Designing an antibody Fv against Immunity protein 53

The target is Immunity protein 53, possibly just one domain of it: MIVRGWSNGSPRLSGAGYGLRLSAADRDQHFRREWTFVEIDLGPYGMTNVALSASFWRTCIELRCADVGHWLVAQQLAPWPKGAPPHLNLEHLGDARFRLTNQK

The starting antibody has these heavy and light variable domains: VH: QVQLVQSGAEVKKPGASVKVSCKAFGYTSTHYRIHWVRQAPGQGLEWVGWIIFSDGSTNYAQKFQGRVTMTRDTSISTAYMELSRLRSDDTAVYYCARFVTSQLALDIWGQGTMVTVSS VL: DIQMTQSPSSVSASVGDRVTIACRASESVDIFLNWYQQRPGKAPQLLIYAADKLESGVPSRFSGSGSGTDFTLTINSLQPEDFATYYCQQYTRGRATFGGGTKLEIK

In silico complex, binder last:
Amino acid sequence: MIVRGWSNGSPRLSGAGYGLRLSAADRDQHFRREWTFVEIDLGPYGMTNVALSASFWRTCIELRCADVGHWLVAQQLAPWPKGAPPHLNLEHLGDARFRLTNQK
Amino acid sequence: QVQLVQSGAEVKKPGASVKVSCKAFGYTSTHYRIHWVRQAPGQGLEWVGWIIFSDGSTNYAQKFQGRVTMTRDTSISTAYMELSRLRSDDTAVYYCARFVTSQLALDIWGQGTMVTVSS
Amino acid sequence: DIQMTQSPSSVSASVGDRVTIACRASESVDIFLNWYQQRPGKAPQLLIYAADKLESGVPSRFSGSGSGTDFTLTINSLQPEDFATYYCQQYTRGRATFGGGTKLEIK
């Protein structure tokens, strides 16, 4: 699935305040309500655990994670101009496992 | 329901290798991870590593890097752990355990395989 | 790798007692901390995952708490079947580490 970079109002170069934004359609297709967290493979940066908030199933369809933020900075994809987030590939590997890549 | 059945006890000499098998029964998905955990007699649990069954990806504890190799055969639902250059302090019960990524925990364990390394 | 320190290494207690076991991580593991019970001669069994969530079939007298570096397993009203060894285990950054274990013995 294609996802967008997400940031809060005060993101840090450490990766704090970053994450991924999904469409409702991709959330409903690839995620299950019984999951409490997912695991994202960041390639050379390793695996990271990401909690699914209650708001993930309502209005804020975001995977918030500082390790994802660190990956975005290391890929020279963050920070970005307002309104121009990067587009990324989040591959569903099965169960609650995903892989993040900067190429389609 | 889901069961992990391991190969039988092994007796090895120092310097040899051992390969332990772990066969999964009753599992309907190919998207699972097998962890290997060992326990020396009278000692605690020690994590050896994991293998992702679907793609064969592995991650090993630093202590075992260069001596352990984990593989799997998807056609018979079996994971393997091979430990080389055995020494007497490798004597332990070796467990395989299923990792559930939605819990990030080891919910089903094999019965264990005793590996004895003696001269 | 993250080091996990359990205390005490052993405890003697009577049926009906309340027992508390501590686990400390060398760096934050957030909530990604599990507890296992191992009876003599048996494989370990999962008790608690994500610091405080009981695995299916685990009696409600077991509870877990904590986040970050400090975690606790509590057994209320100890039963004869609870005499076993207990292990904490962290899983972060794709790697696991077990605590040294706590042996719970009959007084």

The site combines strand residues of the target, including Phe37, Glu39, Met47, Asn49 and Arg97, with loop residues such as Trp35, Thr36, Asp95 and Ala96. Antibody residues are marked heavy or light and numbered sequentially along each chain. All structures and binding effects described here are computed, and none has been measured. The starting antibody is the first working design.

What does heavy H31G + S57E + T101L do? Heavy Thr101, in CDR-H3, hydrogen-bonds to target Asp95 and rests against Arg97, while heavy His31 and Ser57 have no stable contact. The candidate is expected to reduce affinity sharply and is set aside. No reliable binding arrangement emerges. The loss of the threonine hydroxyl may contribute, but the three mutations cannot be separated.

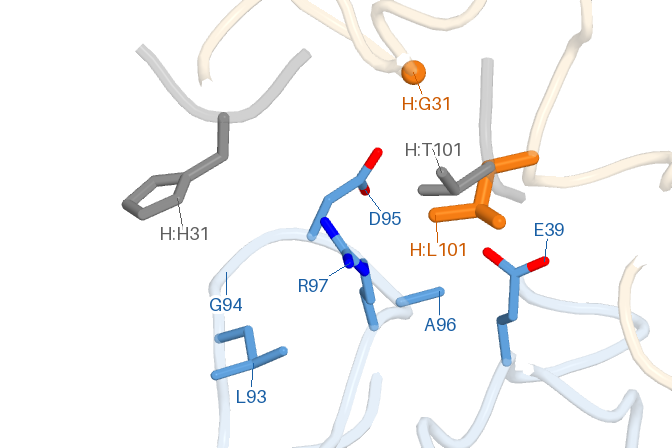
Heavy T101L and H31G are shown near target Asp95 and Arg97, with old side chains gray, new ones orange and target residues blue. Dashes in these pictures mark polar contacts in a single prediction; the text follows the consensus of the predictions, so the two can differ.

How does heavy L104F with light Y91F + R93Q fare? Heavy Leu104 lies against target Phe37 and Asn49, light Tyr91 hydrogen-bonds to target Glu39 and Asn49, and light Arg93 grazes target Met47. Affinity is expected to fall. The complex is too uncertain to read, though phenylalanine lacks the hydroxyl that probably bonds to target Glu39.

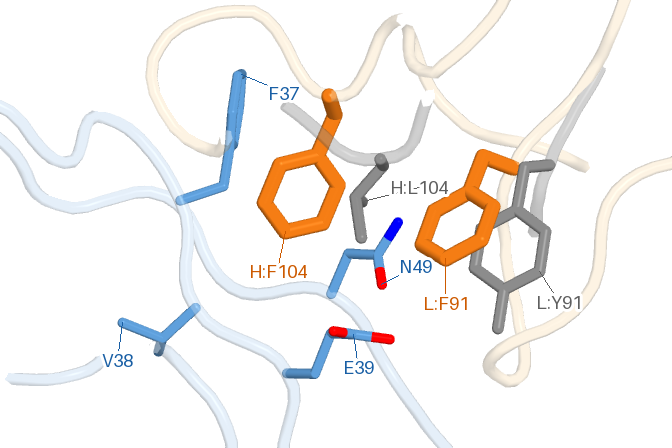
Heavy L104F and light Y91F appear beside target Phe37, Glu39 and Asn49.

What about heavy D55E + T101L + S102Q? Heavy Asp55 only brushes target Arg97, heavy Thr101 bonds to target Asp95, and heavy Ser102 touches target Trp35. These mutations are expected to reduce affinity, and the antibody cannot be placed with confidence. Leucine again removes a hydrogen-bonding group, one possible cause.

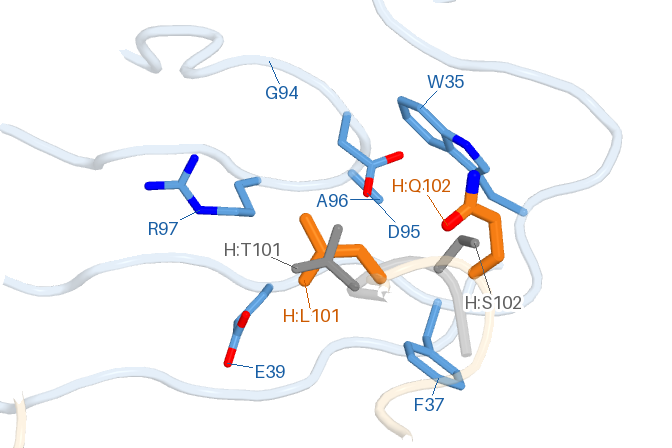
Heavy T101L and S102Q are overlaid on the working design's pose near target Trp35, Asp95 and Arg97.

What follows from heavy F53M + S102A with light E55Q? Of the original residues, only heavy Ser102 has a steady partner, target Trp35. This candidate is expected to enhance affinity greatly and becomes the working design, carrying all three mutations forward. Heavy Ala102 keeps that contact and adds backbone-to-backbone hydrogen bonds with target Thr36 and Phe37. Its small methyl group plausibly suits the tryptophan ring while letting the main chains approach. The other two positions still lack steady contacts, but their contribution cannot be excluded.

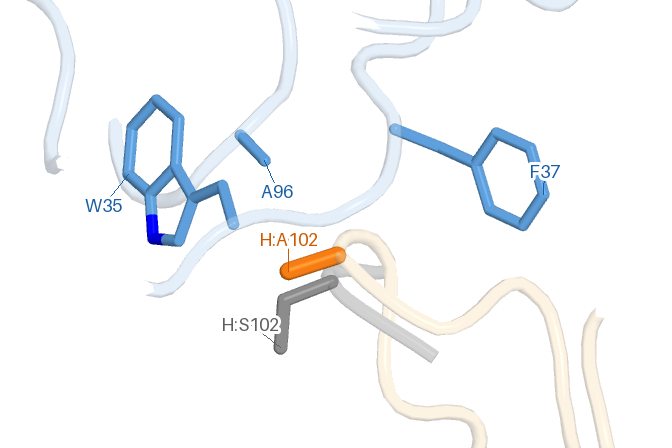
Heavy S102A is shown with target Trp35, Phe37 and Ala96.

How does heavy I52E + T101P + Q103K compare? Heavy Ile52 leans on target Arg97, heavy Thr101 bonds to target Asp95 and now touches Ala96, and heavy Gln103 skims target Phe37. A large reduction in affinity is expected. Heavy Glu52 forms a salt bridge with target Arg97, but heavy Asp55 loses its own, so one bridge merely replaces another. Heavy Pro101 meets target Ala96 and Arg97 without bonding to Asp95, which may add to the cost.

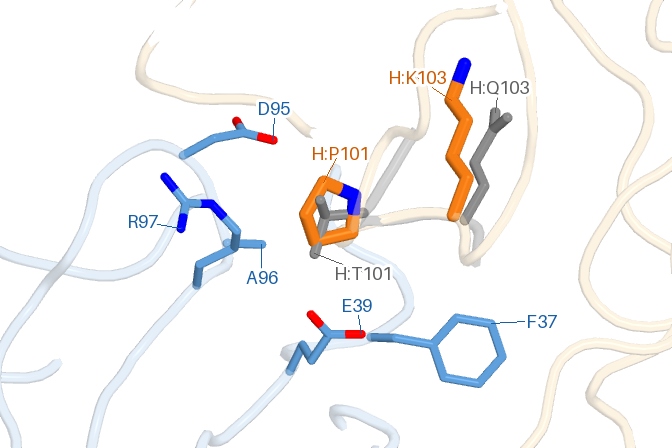
Heavy T101P and Q103K appear with target Phe37, Asp95, Ala96 and Arg97.

What happens with heavy A102R and light F32Y? Heavy Ala102 touches target Trp35 and pairs with the neighboring backbone, while light Phe32 covers target Phe37 and Asn49. The pair is expected to reduce affinity strongly. Light Tyr32 adds a bond to the backbone of target Asn49, but heavy Arg102 retains only a bond to target Thr36, and heavy Thr101 releases target Asp95. Arginine is probably too bulky for this close approach.

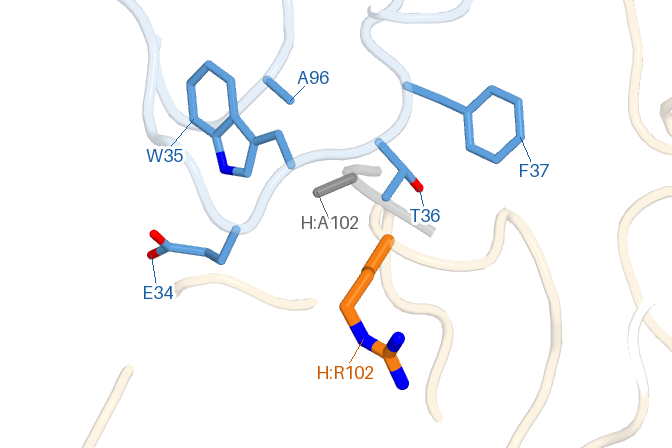
Heavy A102R is drawn beside target Trp35, Thr36 and Phe37.

Where does heavy T101F + L104G with light R93V lead? Heavy Thr101 contacts target Asp95 and Ala96, heavy Leu104 meets target Phe37 and Asn49, and light Arg93 now forms a salt bridge with target Asp67. Expected affinity drops steeply. The antibody shifts, and although heavy Phe101 spreads across target Trp35, Phe37, Glu39 and Ala96, the bridges to target Asp67 and Arg97 disappear. Heavy Ala102 also loses target Trp35 and Thr36, suggesting that the new contacts displace more useful ones.

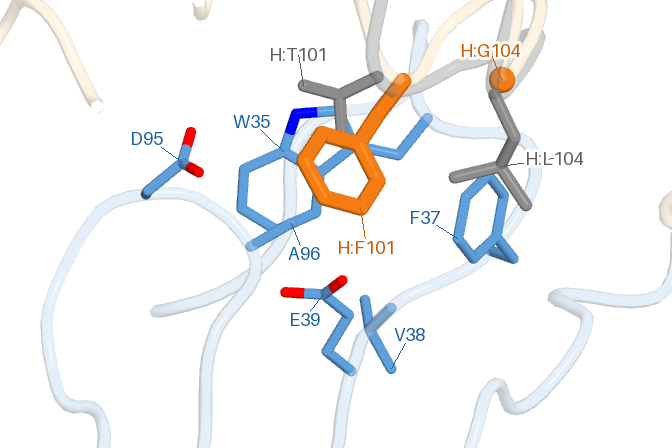
Heavy T101F and L104G are shown near target Trp35, Phe37 and Glu39, with the old antibody overlaid on the new pose.

What is the effect of heavy T101S with light Y91R? Heavy Thr101 bonds to target Asp95, and light Tyr91 both touches and bonds to target Glu39 and Asn49. The candidate is expected to reduce affinity greatly and yields no dependable structure. Serine keeps a hydroxyl and arginine could complement glutamate, so the shapes of the original side chains may matter too.

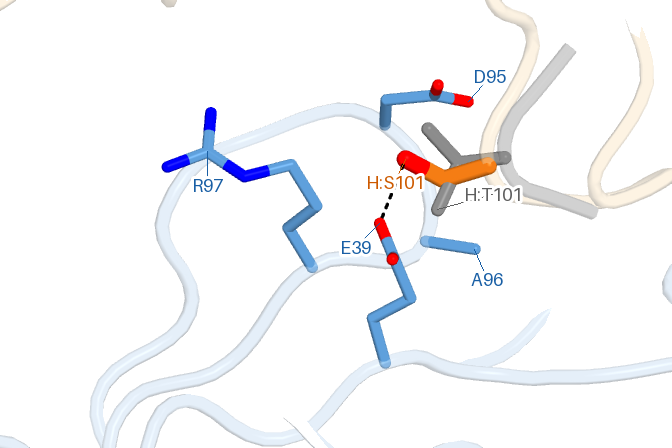
Heavy T101S appears among target Glu39, Asp95, Ala96 and Arg97.

How does heavy I52E + L104M with light R93K turn out? Heavy Ile52 touches target Arg97, heavy Leu104 sits on target Phe37 and Asn49, and light Arg93 pairs with target Asp67. Reduced affinity is expected. Heavy Glu52 bridges to target Arg97 and heavy Met104 additionally reaches target Glu39, but light Lys93 loses its bridge and light Tyr91 packs less closely. Those losses may outweigh the gains.

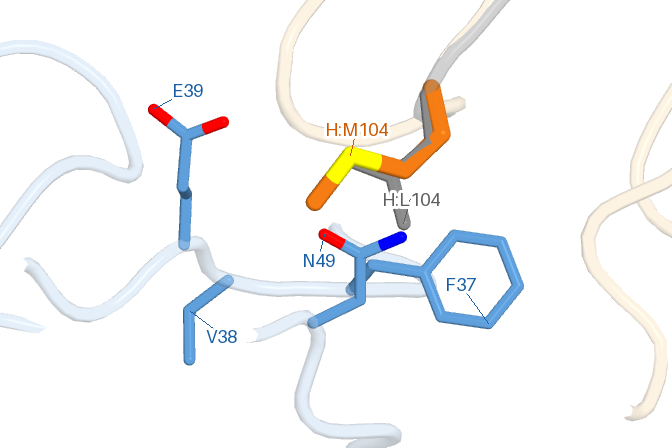
Heavy L104M is shown against target Phe37, Glu39 and Asn49.

What comes of heavy A102G + L104G with light R93K? The original side chains meet target Trp35, target Phe37 and Asn49, and target Asp67, respectively. This combination is expected to reduce affinity severely. Light Lys93 keeps the salt bridge this time, but the glycines give up most of the packing against target Trp35 and Phe37. Less nonpolar contact and a floppier loop are likely causes.

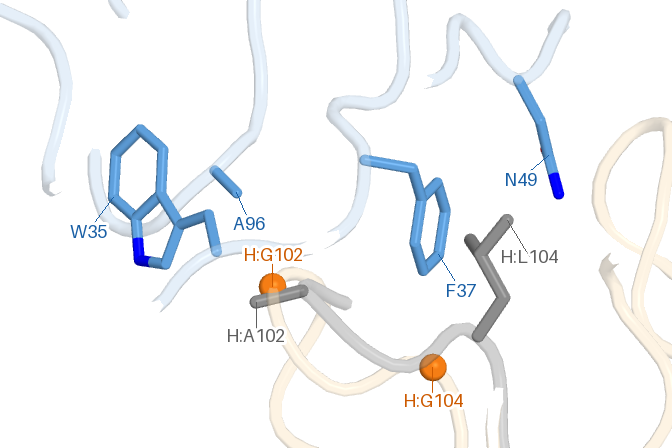
Heavy A102G and L104G appear with target Trp35, Phe37 and Asn49.

What does heavy A102M with light I31T + F32I change? Heavy Ala102 fits beside target Trp35, and light Ile31 and Phe32 both press on target Phe37. Affinity is expected to fall a long way. Without a trustworthy pose, crowding at heavy position 102 and poorer coverage of target Phe37 remain guesses.

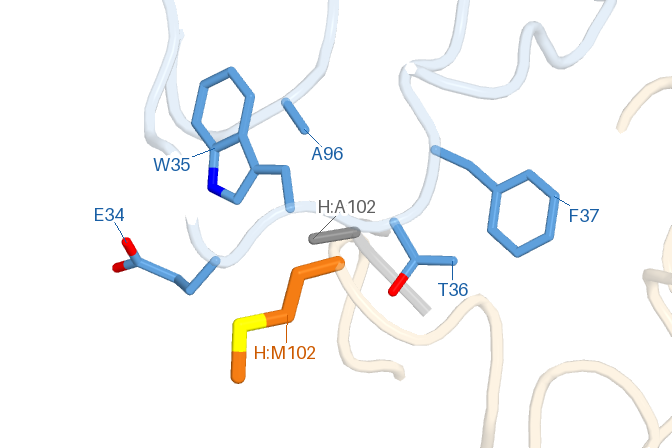
Heavy A102M is drawn near target Trp35, Thr36 and Phe37.

How do heavy T101I and light Y91W behave together? Heavy Thr101 hydrogen-bonds to target Asp95, as light Tyr91 does to target Glu39. They are expected to reduce affinity sharply. Heavy Ile101 touches target Glu39 and Ala96, and light Trp91 bonds to target Asn49, but both bonds to the acidic residues vanish. Carboxylates left without polar partners are probably costly.

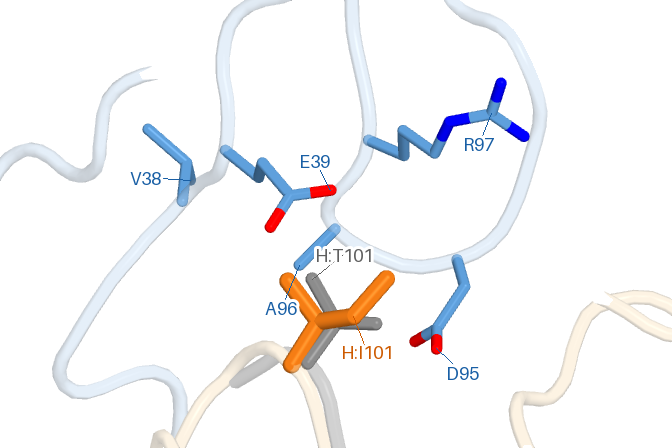
Heavy T101I is shown with target Glu39, Asp95 and Ala96.

What about heavy Q103R with light D52S? Heavy Gln103 only grazes target Phe37, and light Asp52 has no lasting contact. The pair is expected to enhance affinity, and both mutations enter the working design. Neither new residue gains a partner, although heavy Trp50 now rests on target Met47. The local contacts do not explain the improvement. A more positive net charge might suit the site's acidic residues.

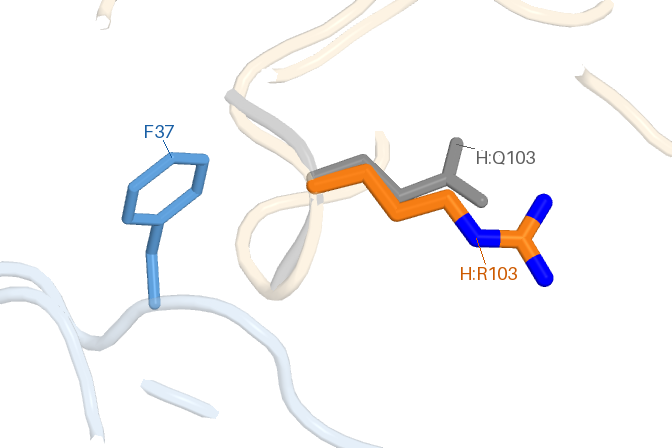
Heavy Q103R appears beside target Phe37.

What results from heavy R33S + L104F with light I31N? Heavy Arg33 forms a salt bridge with target Glu39 while lying near the like-charged Arg97, and heavy Leu104 and light Ile31 touch target Phe37. Much weaker binding is predicted, with no reliable placement. Serine would relieve the repulsion but also remove the bridge, and the other mutations may disturb the nonpolar packing.

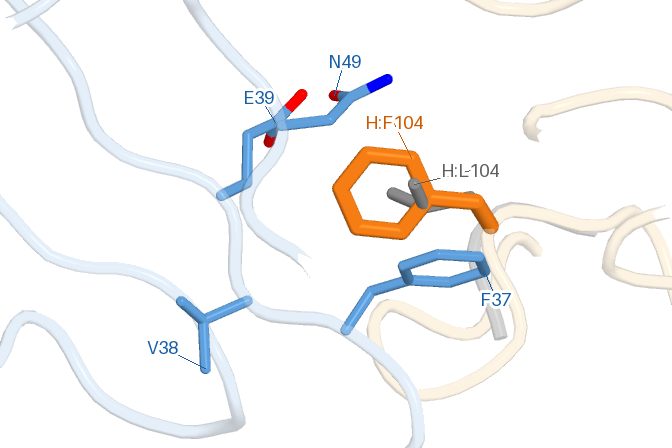
Heavy L104F is overlaid on the working design's pose near target Phe37, Glu39 and Asn49.

How does heavy I52S + A102S fare? Heavy Ile52 lies along target Arg97, and heavy Ala102 contacts target Trp35, Thr36 and Phe37. It is expected to reduce affinity. Heavy Ser102 preserves those contacts, so the backbone pairing does not strictly require alanine. Heavy Ser52 loses touch with the target, and the bridge to target Arg97 and bond to Asp95 also go, suggesting a looser hold on that side.

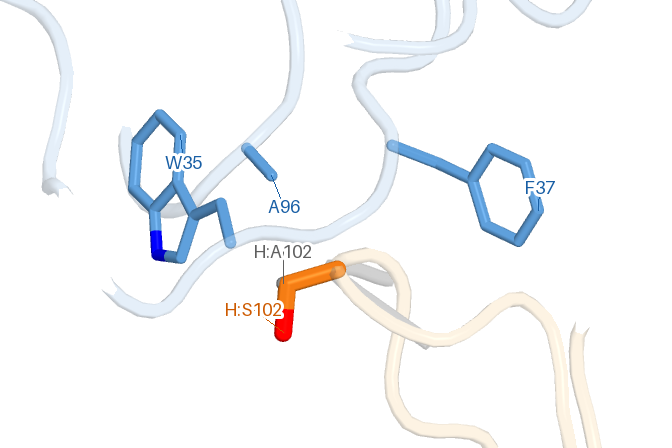
Heavy A102S is drawn with target Trp35, Phe37 and Ala96.

What does light I31G + T92S do? Light Ile31 rests against target Phe37, while light Thr92 scarcely reaches target Asn49. The expected reduction in affinity is large. Light Ser92 remains marginal, and light Gly31 now only brushes the ring. Lost hydrophobic contact is the likelier explanation, though neither mutation is tested alone.

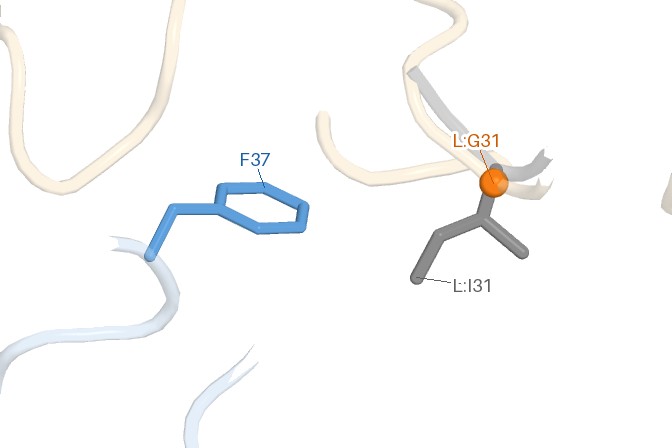
Light I31G is shown next to target Phe37.

What happens with heavy A102V and light K53T? Heavy Ala102 sits against target Trp35, and light Lys53 against target Thr36. This candidate is expected to reduce affinity strongly, and its binding geometry is unresolved. Branched valine may obstruct the backbone pairing, while the shorter threonine may fall short of the target.

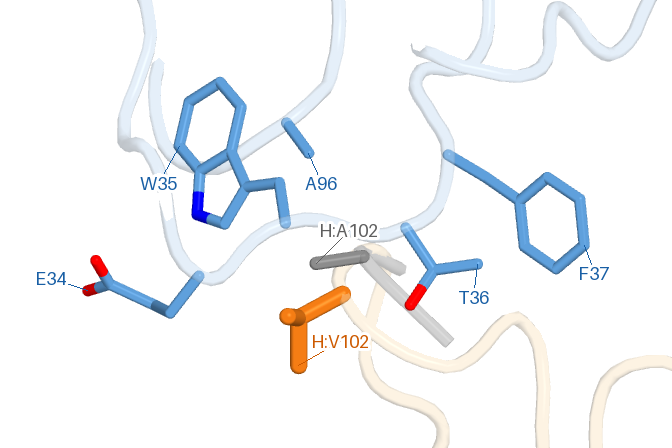
Heavy A102V is overlaid on the working design's pose beside target Trp35, Thr36 and Phe37.

Where does heavy H31G + T101E + A102G lead? Heavy His31 now touches target Gly94, heavy Thr101 bonds to target Asp95, and heavy Ala102 meets target Trp35. Affinity is expected to drop greatly. Heavy Glu101 bridges to target Arg97 as heavy Asp55 lets go, but it also approaches target Glu39 and Asp95, which probably repel it. Heavy Gly102 keeps the backbone bonds and loses the tryptophan contact.

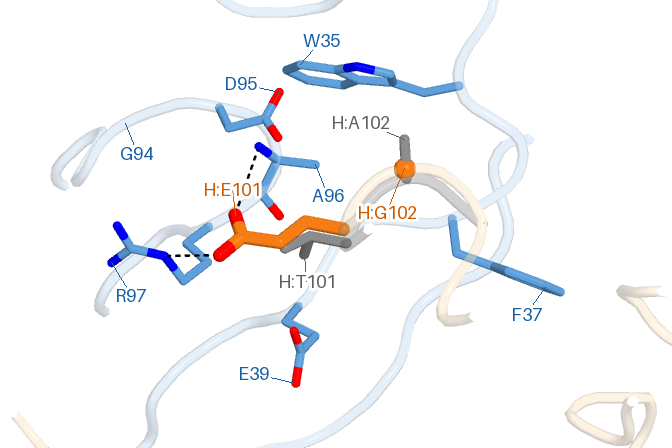
Heavy T101E and A102G appear among target Trp35, Glu39, Asp95 and Arg97.

The best design overall combines heavy F53M + S102A + Q103R with light D52S + E55Q. It is expected to enhance affinity greatly over the start, and its interface is predicted with confidence.

Its sequence is: VH: QVQLVQSGAEVKKPGASVKVSCKAFGYTSTHYRIHWVRQAPGQGLEWVGWIIMSDGSTNYAQKFQGRVTMTRDTSISTAYMELSRLRSDDTAVYYCARFVTARLALDIWGQGTMVTVSS VL: DIQMTQSPSSVSASVGDRVTIACRASESVDIFLNWYQQRPGKAPQLLIYAASKLQSGVPSRFSGSGSGTDFTLTINSLQPEDFATYYCQQYTRGRATFGGGTKLEIK

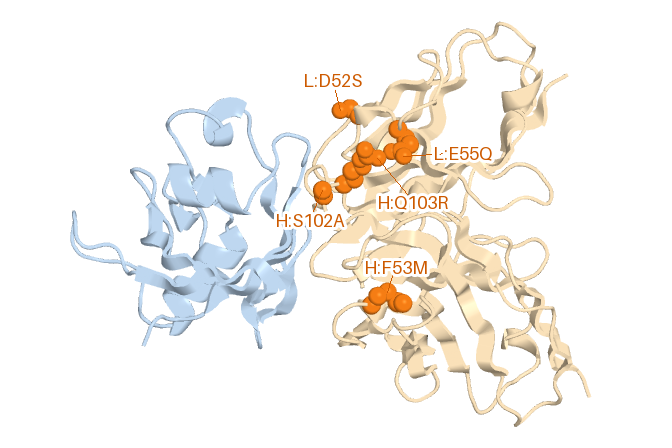
The whole final complex shows the target in pale blue and the antibody in pale orange, with side chains that differ from the start as orange spheres.

The predictions favor a CDR-H3 that pairs its backbone with target Thr36 and Phe37. Alanine appears best at heavy position 102, small enough to fit yet able to touch target Trp35. Threonine at heavy 101 offers a hydroxyl to target Asp95, and every candidate replacing it fares worse. Target Phe37 is best served by nonpolar neighbors, namely heavy Leu104 and light Ile31, Phe32 and Ala50.

Around this core, the predictions favor matched polar partners: heavy Arg33 and light Tyr91 for target Glu39, light Arg93 for target Asp67, and heavy Asp55 for target Arg97, with heavy Ile52 packed alongside. Because the mutations come in groups, these individual preferences are inferences. The computed results argue against larger residues at heavy 102, glycine in place of packing side chains, an acid at heavy 101, and new contacts that cost established hydrogen bonds or salt bridges.